A nanobody against a spore coat protein U/FanG domain

A loop proline marks one end of this site on a spore coat protein U/FanG domain-containing protein from Sphingomonadaceae. Beside it runs a strand of alternating alanines and larger aliphatic residues, flanked by a polar loop.

Target: MAETSRTFRVGAVIANGCAVSAETGGSWGSIDLGSVNGVDGGAAQGSLVTAVAAGLQIDCTPGMSVTLTADNGTQPANGVRQLVHATRPADRLPYQLFANGSQTPWTSQAIALAFPIGTSRLSVPVQARAVVQRGVAAGRYSDVVRITVTW

Starting nanobody: QVQLVESGGSLVQPGGSLRLSCAASGRTSSTYAMGWFRQAPGKEREFVAAILLVNDAANYADSAKGRFTLSRDNTKNTVYLQMNSLKPDDTAVYYCAASRSHIITNPPDQFDYWGQGTQVTVSS

The two are predicted to dock like this:
Amino acid sequence: MAETSRTFRVGAVIANGCAVSAETGGSWGSIDLGSVNGVDGGAAQGSLVTAVAAGLQIDCTPGMSVTLTADNGTQPANGVRQLVHATRPADRLPYQLFANGSQTPWTSQAIALAFPIGTSRLSVPVQARAVVQRGVAAGRYSDVVRITVTW
Amino acid sequence: QVQLVESGGSLVQPGGSLRLSCAASGRTSSTYAMGWFRQAPGKEREFVAAILLVNDAANYADSAKGRFTLSRDNTKNTVYLQMNSLKPDDTAVYYCAASRSHIITNPPDQFDYWGQGTQVTVSS
Repeated sequence: MAETSRTFRVGAVIANGCAVSAETGGSWGSIDLGSVNGVDGGAAQGSLVTAVAAGLQIDCTPGMSVTLTADNGTQPANGVRQLVHATRPADRLPYQLFANGSQTPWTSQAIALAFPIGTSRLSVPVQARAVVQRGVAAGRYSDVVRITVTW
Repeated sequence: QVQLVESGGSLVQPGGSLRLSCAASGRTSSTYAMGWFRQAPGKEREFVAAILLVNDAANYADSAKGRFTLSRDNTKNTVYLQMNSLKPDDTAVYYCAASRSHIITNPPDQFDYWGQGTQVTVSS
């Protein structure tokens, strides 16, 4: 029995990296605090919803860690994030962000994500909370928060 | 369950150095971060530093940056806090903490296991 064989090499390089899912235009998603009766005021809260997850979804090569930071929004006052009335820019509502179920507001502290072997996807729940005082002007209030991912 | 035992706290003069140790035992395979908090009399417990066990990346409170260094010995499940250039404001009970979460923030409610603490006193 006779035979002959030849070989050729097949190879690839897998680089470390991260990917973040975003909506068209680079937005991750939104938090809707709902409606509050301006006469009575009250507490409002909502959770981040994205196109792919309930939370900030981050995919990274296993074995990495990354950090997330959040800015103070577009028009903070005295270091506190503000929702701004759509047509009356002097009318504002303070609000806070909370990450990963913490009861301590997410301000300038970094959130670390660890991707052990076997883990390539993590989601960070984010919640916003506001207390609306009696007598605030009716209308739509909004803000934009920039999240920075560093690895 | 994970048990954490701190050691190394003592009295030291300003400008001095100490190394704190935290030994972890029990079901440590699902612990993804270890760190240090401190509590001075009359104050709330505050974050000092934490290390991610996947790659030993460390994060420090502003008060600790440049003076304190975290490290660990993976073979002993032990984390060390090297504290240099100690100041009277560093006087506190230092607590070791560990988290089962891959998502680590600095608030104490993000840590699942706690040691009993070790006293560090900085005074002349």

Both chains are numbered sequentially, with no antibody scheme. All structures and binding outcomes here are computed, and none has been checked by experiment.

Initially, the binder's CDR3 pairs its backbone with target Ala112 and Ala114, packs Ile103 against target Asn100, Leu113 and Val124, and reaches the polar loop with Asp109 and Gln110. CDR2 lies over the two alanines, and Tyr32 of CDR1 rests on target Pro116. Mutations always refer to the binder, and each variant is compared with the working design, the best so far.

Together, T105G, P107D and F111Y probably leave the binder holding the target far less tightly. Binder Thr105 originally packs against target Ile111 and Pro107 against target Thr104, while Phe111 has no steady contact. The variant yields no reliable pose. Removing a side chain and a proline may loosen CDR3, but no single mutation can be blamed.

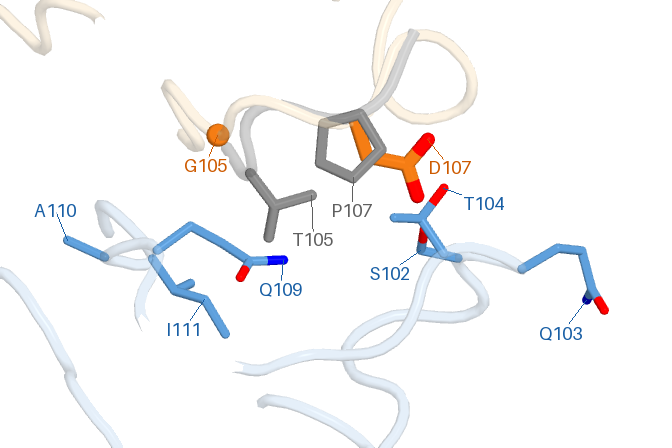
P107D and T105G, overlaid on the earlier pose near target Thr104 and Ile111, with old side chains gray, new ones orange and target residues blue. In every panel, a dashed line is a polar contact in that particular model; the discussion ignores those that don't recur across predictions.

N55H is predicted to weaken binding. Binder Asn55 in CDR2 hydrogen-bonds to target Ser65, and with histidine the model cannot place the binder with confidence. The bulkier ring may be unable to reproduce the small amide's geometry.

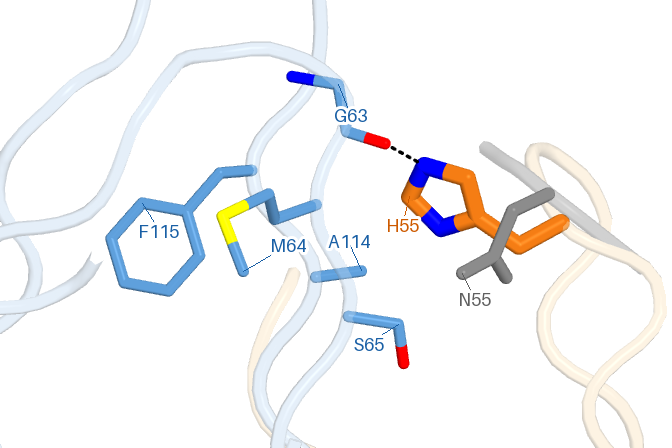
N55H beside target Gly63, Met64 and Ser65.

Carrying I104L, the binder is expected to bind about as well as the working design, which keeps isoleucine. Both residues hydrogen-bond to target Ala112 backbone to backbone, so moving the side chain's branch point appears to matter little.

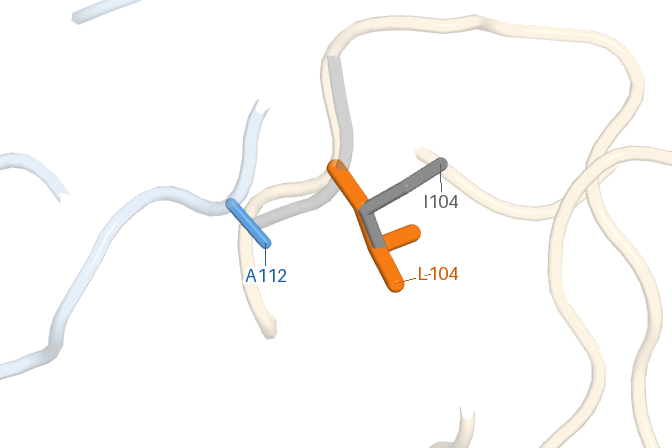
I104L beside target Ala112.

D109L probably makes binding much weaker. Binder Asp109 packs against target Ser102 and hydrogen-bonds both to it and to the backbone of target Gln103. Leucine is similar in size but its side chain can make neither bond, and no dependable pose emerges.

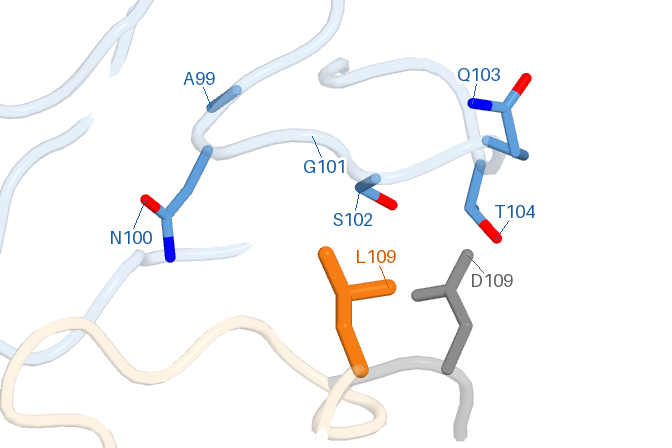
D109L at the target loop around Ser102 and Gln103.

D109Y sharply weakens predicted binding. The same aspartate bonds are at stake, and the placement again becomes uncertain. Tyrosine offers a hydroxyl, but at the end of a large ring, probably too far out to replace the short carboxylate.

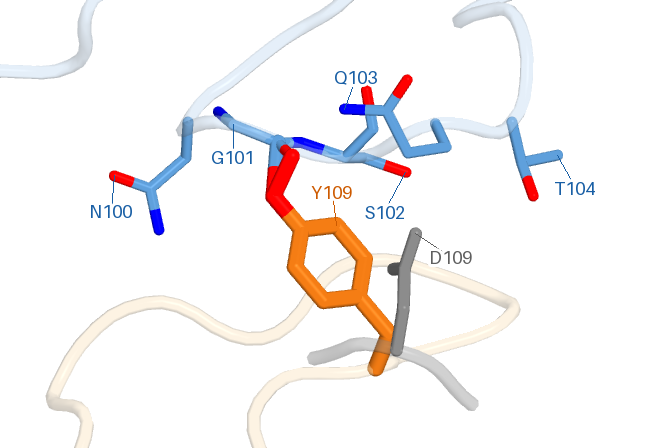
D109Y near target Ser102, Gln103 and Thr104.

With H102G, the binder is predicted to bind far worse than the working design. Binder His102 pairs its backbone with target Ala114 and packs against target Pro116 and Leu122; the glycine variant has no trustworthy pose. Glycine could still make the backbone bond, so lost packing or added flexibility is the likelier cause.

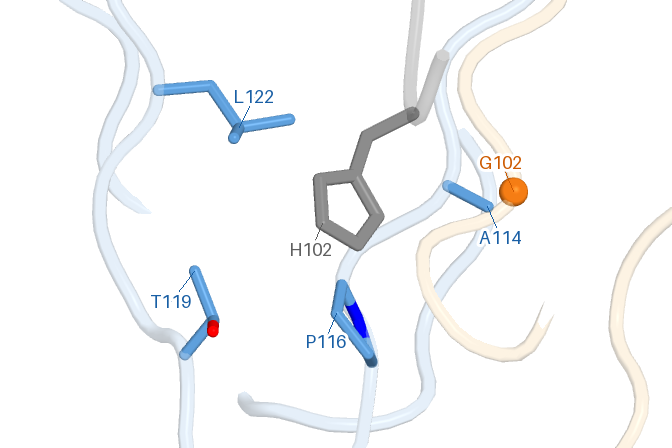
H102G among target Ala114, Pro116 and Leu122.

Combined, L52F, H102N and N106Q probably leave the binder holding the target far more tightly, and this variant becomes the working design. Binder Phe52 covers target Leu113 as well as the Ala112 and Ala114 that leucine touches. Binder Asn102 keeps the backbone bond to Ala114 and the packing on Pro116, and binder Gln106 rests on target Gln109, which asparagine only grazes.

Elsewhere, binder Asn55 gains a bond to the backbone of target Gly63 and Pro107 meets target Ser102, while binder Val54 and Ile103 give up some packing. The gain cannot be assigned to any one of the three mutations.

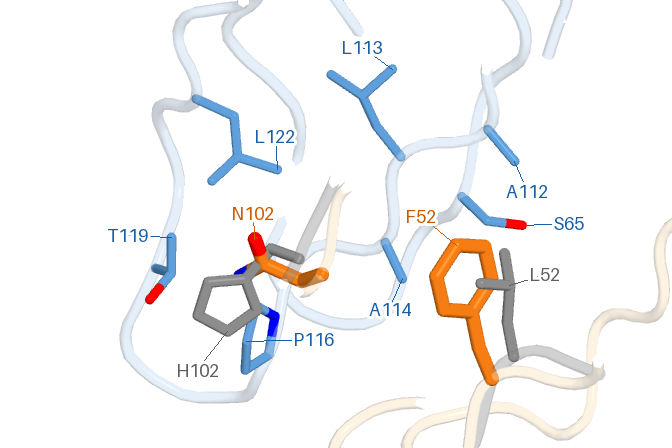
H102N and L52F near target Ala112, Leu113, Ala114 and Pro116.

D56G leaves predicted binding essentially unchanged and is not kept. Neither aspartate nor glycine at this CDR2 position touches the target steadily, which probably explains the tolerance.

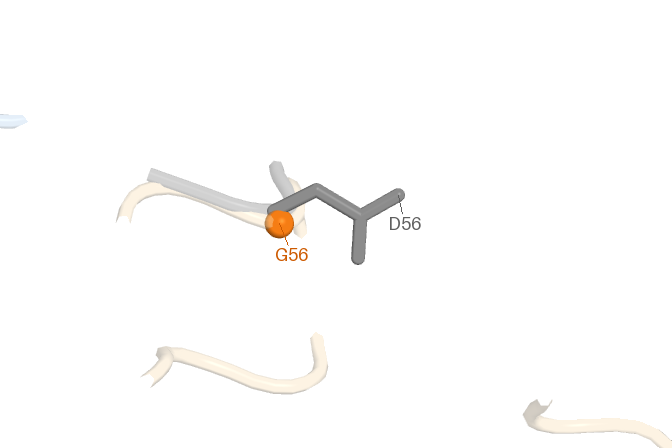
D56G, with no target residue close enough to be drawn.

Carrying F52G, the binder is expected to bind much worse than the working design. Glycine removes the ring that covers target Ala112, Leu113 and Ala114, and no convincing pose remains. This nonpolar patch seems to need a substantial side chain over it.

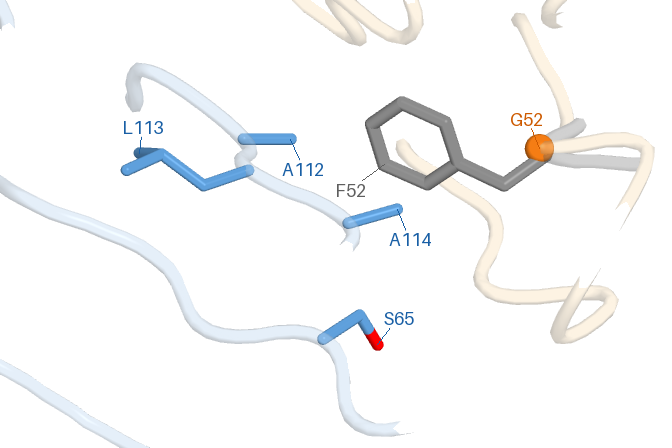
F52G, overlaid on the earlier pose beside target Ala112, Leu113 and Ala114.

P107A probably tightens binding, and it joins the working design. The binder's proline touches target Ser102 and Thor104, whereas alanine touches only the threonine, and binder Ile103 regains its contact with target Leu113. Removing the ring may let CDR3 settle better, though the contacts alone do not establish this.

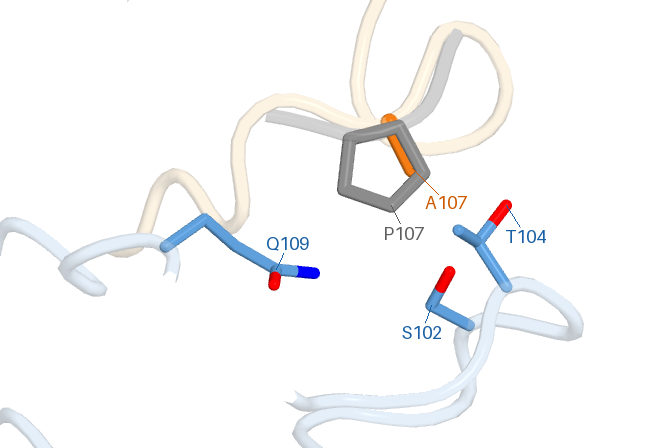
P107A near target Ser102, Thr104 and Gln109.

N102I, I104M and Q110H together greatly weaken predicted binding. Like asparagine, binder Ile102 pairs with the backbone of target Ala114 and packs against it, Pro116 and Leu122. Binder Met104 keeps the backbone bond to target Ala112 and adds packing there. Binder His110 retains glutamine's hydrogen bonds to target Asn100 and adds packing on it and target Ser102. These contacts do not explain the loss, and none of the mutations is isolated.

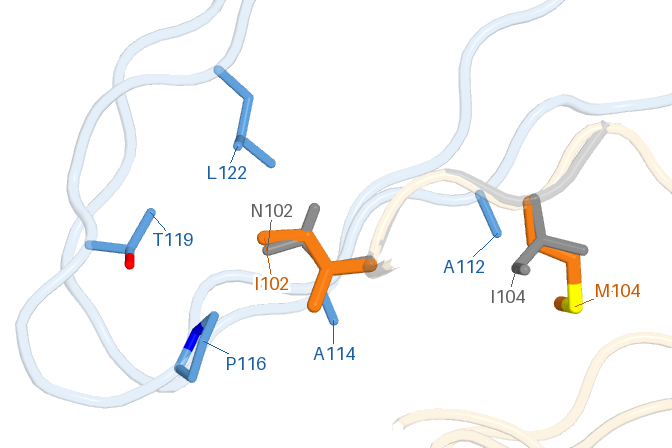
N102I and I104M along target Ala112, Ala114, Pro116 and Leu122.

With the reversion F52L, the binder is predicted to bind much like the working design, so phenylalanine stays. The ring here touches target Ser65, Ala112, Leu113 and Ala114, while leucine reaches only Ala112. Binder Val54 picks up target Gly63 and Ala114, perhaps compensating, as Asn55 loses its bond to Gly63 and Asn102 loses target Pro116. Hydrophobic bulk seems sufficient, and phenylalanine alone is unlikely to account for the earlier large gain.

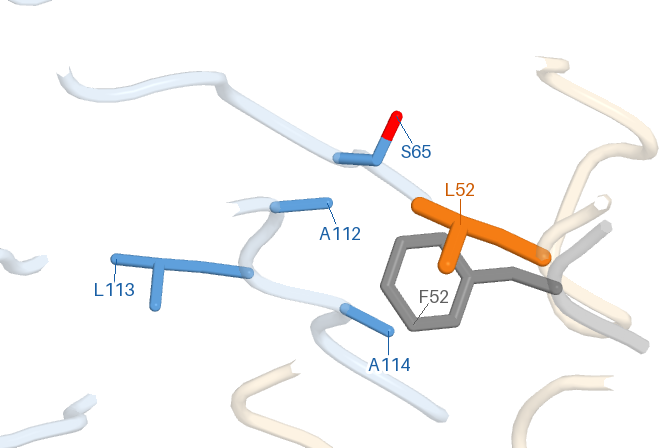
F52L facing target Ser65, Ala112, Leu113 and Ala114.

D109Q probably leaves the binder holding the target less tightly. Aspartate's bonds to target Ser102 and Gln103 disappear, and glutamine finds no lasting contact. Binder Asn55 also loses its bond to target Gly63, although Val54 gains packing there and Asn102 adds a bond to the backbone of target Ala114. Polarity alone appears insufficient at binder position 109, where charge, length or both may matter.

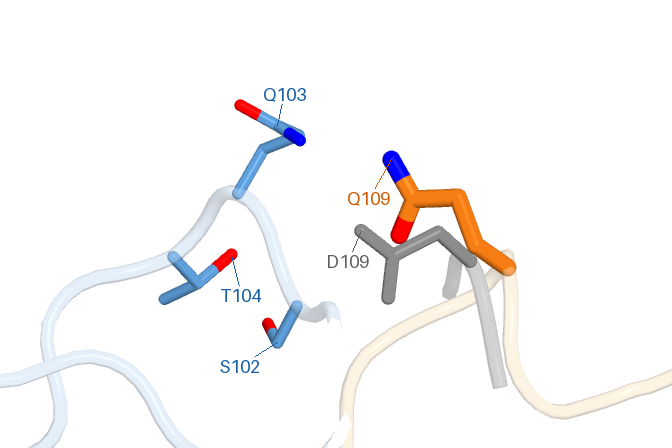
D109Q near target Ser102, Gln103 and Thr104.

I104Y strengthens predicted binding and enters the working design. Tyrosine keeps isoleucine's backbone bond to target Ala112 and also packs against that residue. Binder Asn102 gains a further bond to the backbone of target Ala114, and Ile103 reaches target Leu122. The small alanine plausibly leaves room for a broad ring, which may seat this stretch of CDR3 better than isoleucine or leucine does.

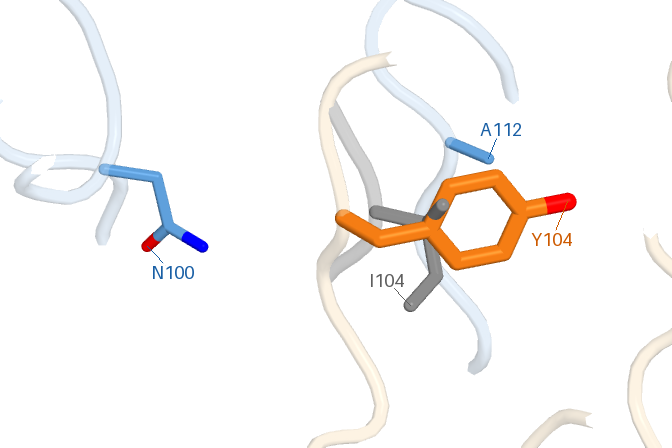
I104Y near target Asn100 and Ala112.

Carrying Y32D, N55Q and D109Q, the binder is expected to bind far worse than the working design. The residues replaced are Tyr32 on target Pro116, Asn55 bonded to target Gly63 and Ser65, and Asp109 at the polar loop, and the model finds no secure pose. D109Q is unfavorable alone, but the shares of the other two are unknown.

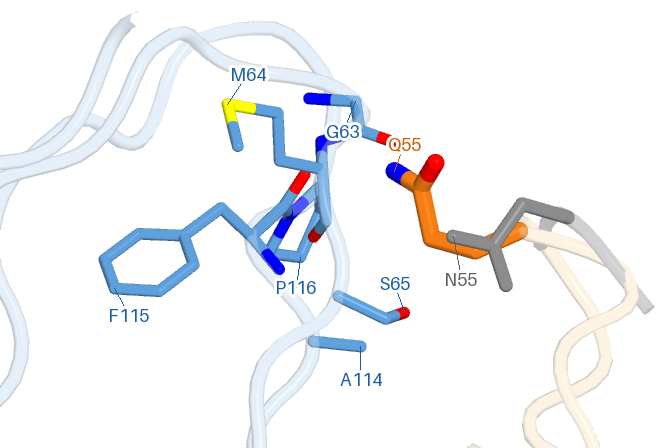
N55Q, overlaid on the earlier pose near target Gly63, Ser65 and Pro116.

Together, Y32Q, T105I and D109E probably loosen binding. Binder Gln32 loses tyrosine's contact with target Pro116. Binder Ile105 keeps target Ile111 but trades Ala99 for target Trp106 and Gln109. Binder Glu109 still bonds to target Ser102 and exchanges the Gln103 backbone for target Thr104. Binder Gln106 gains a backbone bond with target Ala110, while Asn102 and Ala107 lose some packing. The uncovered proline may contribute, but the effects cannot be separated.

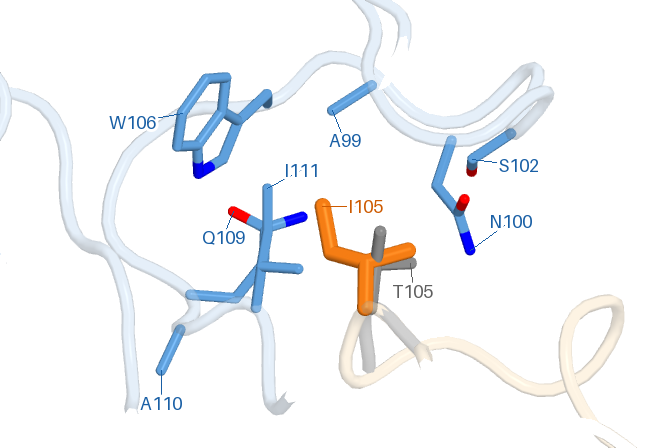
T105I among target Ala99, Trp106, Gln109 and Ile111.

The best design overall carries L52F, H102N, I104Y, N106Q and P107A. It has a confidently modelled interface and is predicted to bind far better than the starting nanobody.

Final nanobody: QVQLVESGGSLVQPGGSLRLSCAASGRTSSTYAMGWFRQAPGKEREFVAAIFLVNDAANYADSAKGRFTLSRDNTKNTVYLQMNSLKPDDTAVYYCAASRSNIYTQAPDQFDYWGQGTQVTVSS

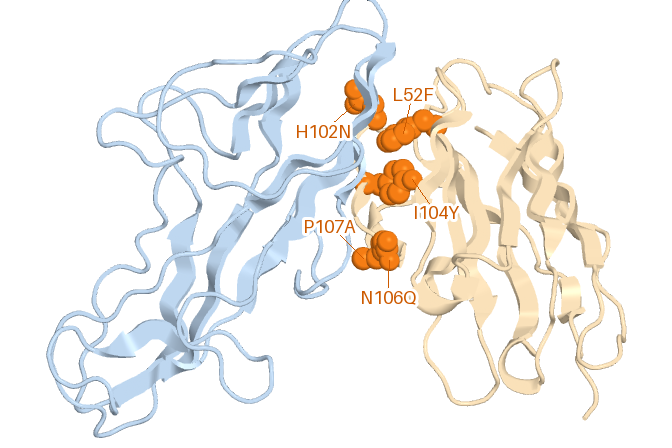
The final complex, with the target pale blue, the binder pale orange and side chains that differ from the start as orange spheres.

The predictions favor a CDR3 that pairs its backbone with target Ala112 and Ala114 through binder positions 104 and 102. Tyrosine does best at 104, and asparagine or histidine serves at 102. Between them, binder Ile103, never varied, packs against target Leu113, Leu122 and Val124. Binder position 52 suits a large hydrophobic residue, either phenylalanine or leucine, and alanine is preferred to proline at 107.

At the polar edges, the predictions favor short hydrogen-bonding side chains: binder Asp109 for target Ser102 and Gln103, and binder Asn55 for target Gly63 and Ser65. Binder Tyr32 on target Pro116, Thr105 on target Ile111 and Gln110 at target Asn100 are reasonable to retain, though they change only in combinations. The binder substitutions to avoid are glycine at 52 or 102, histidine at 55, and leucine, tyrosine or glutamine at 109. Extra contacts alone are no guarantee of better predicted binding.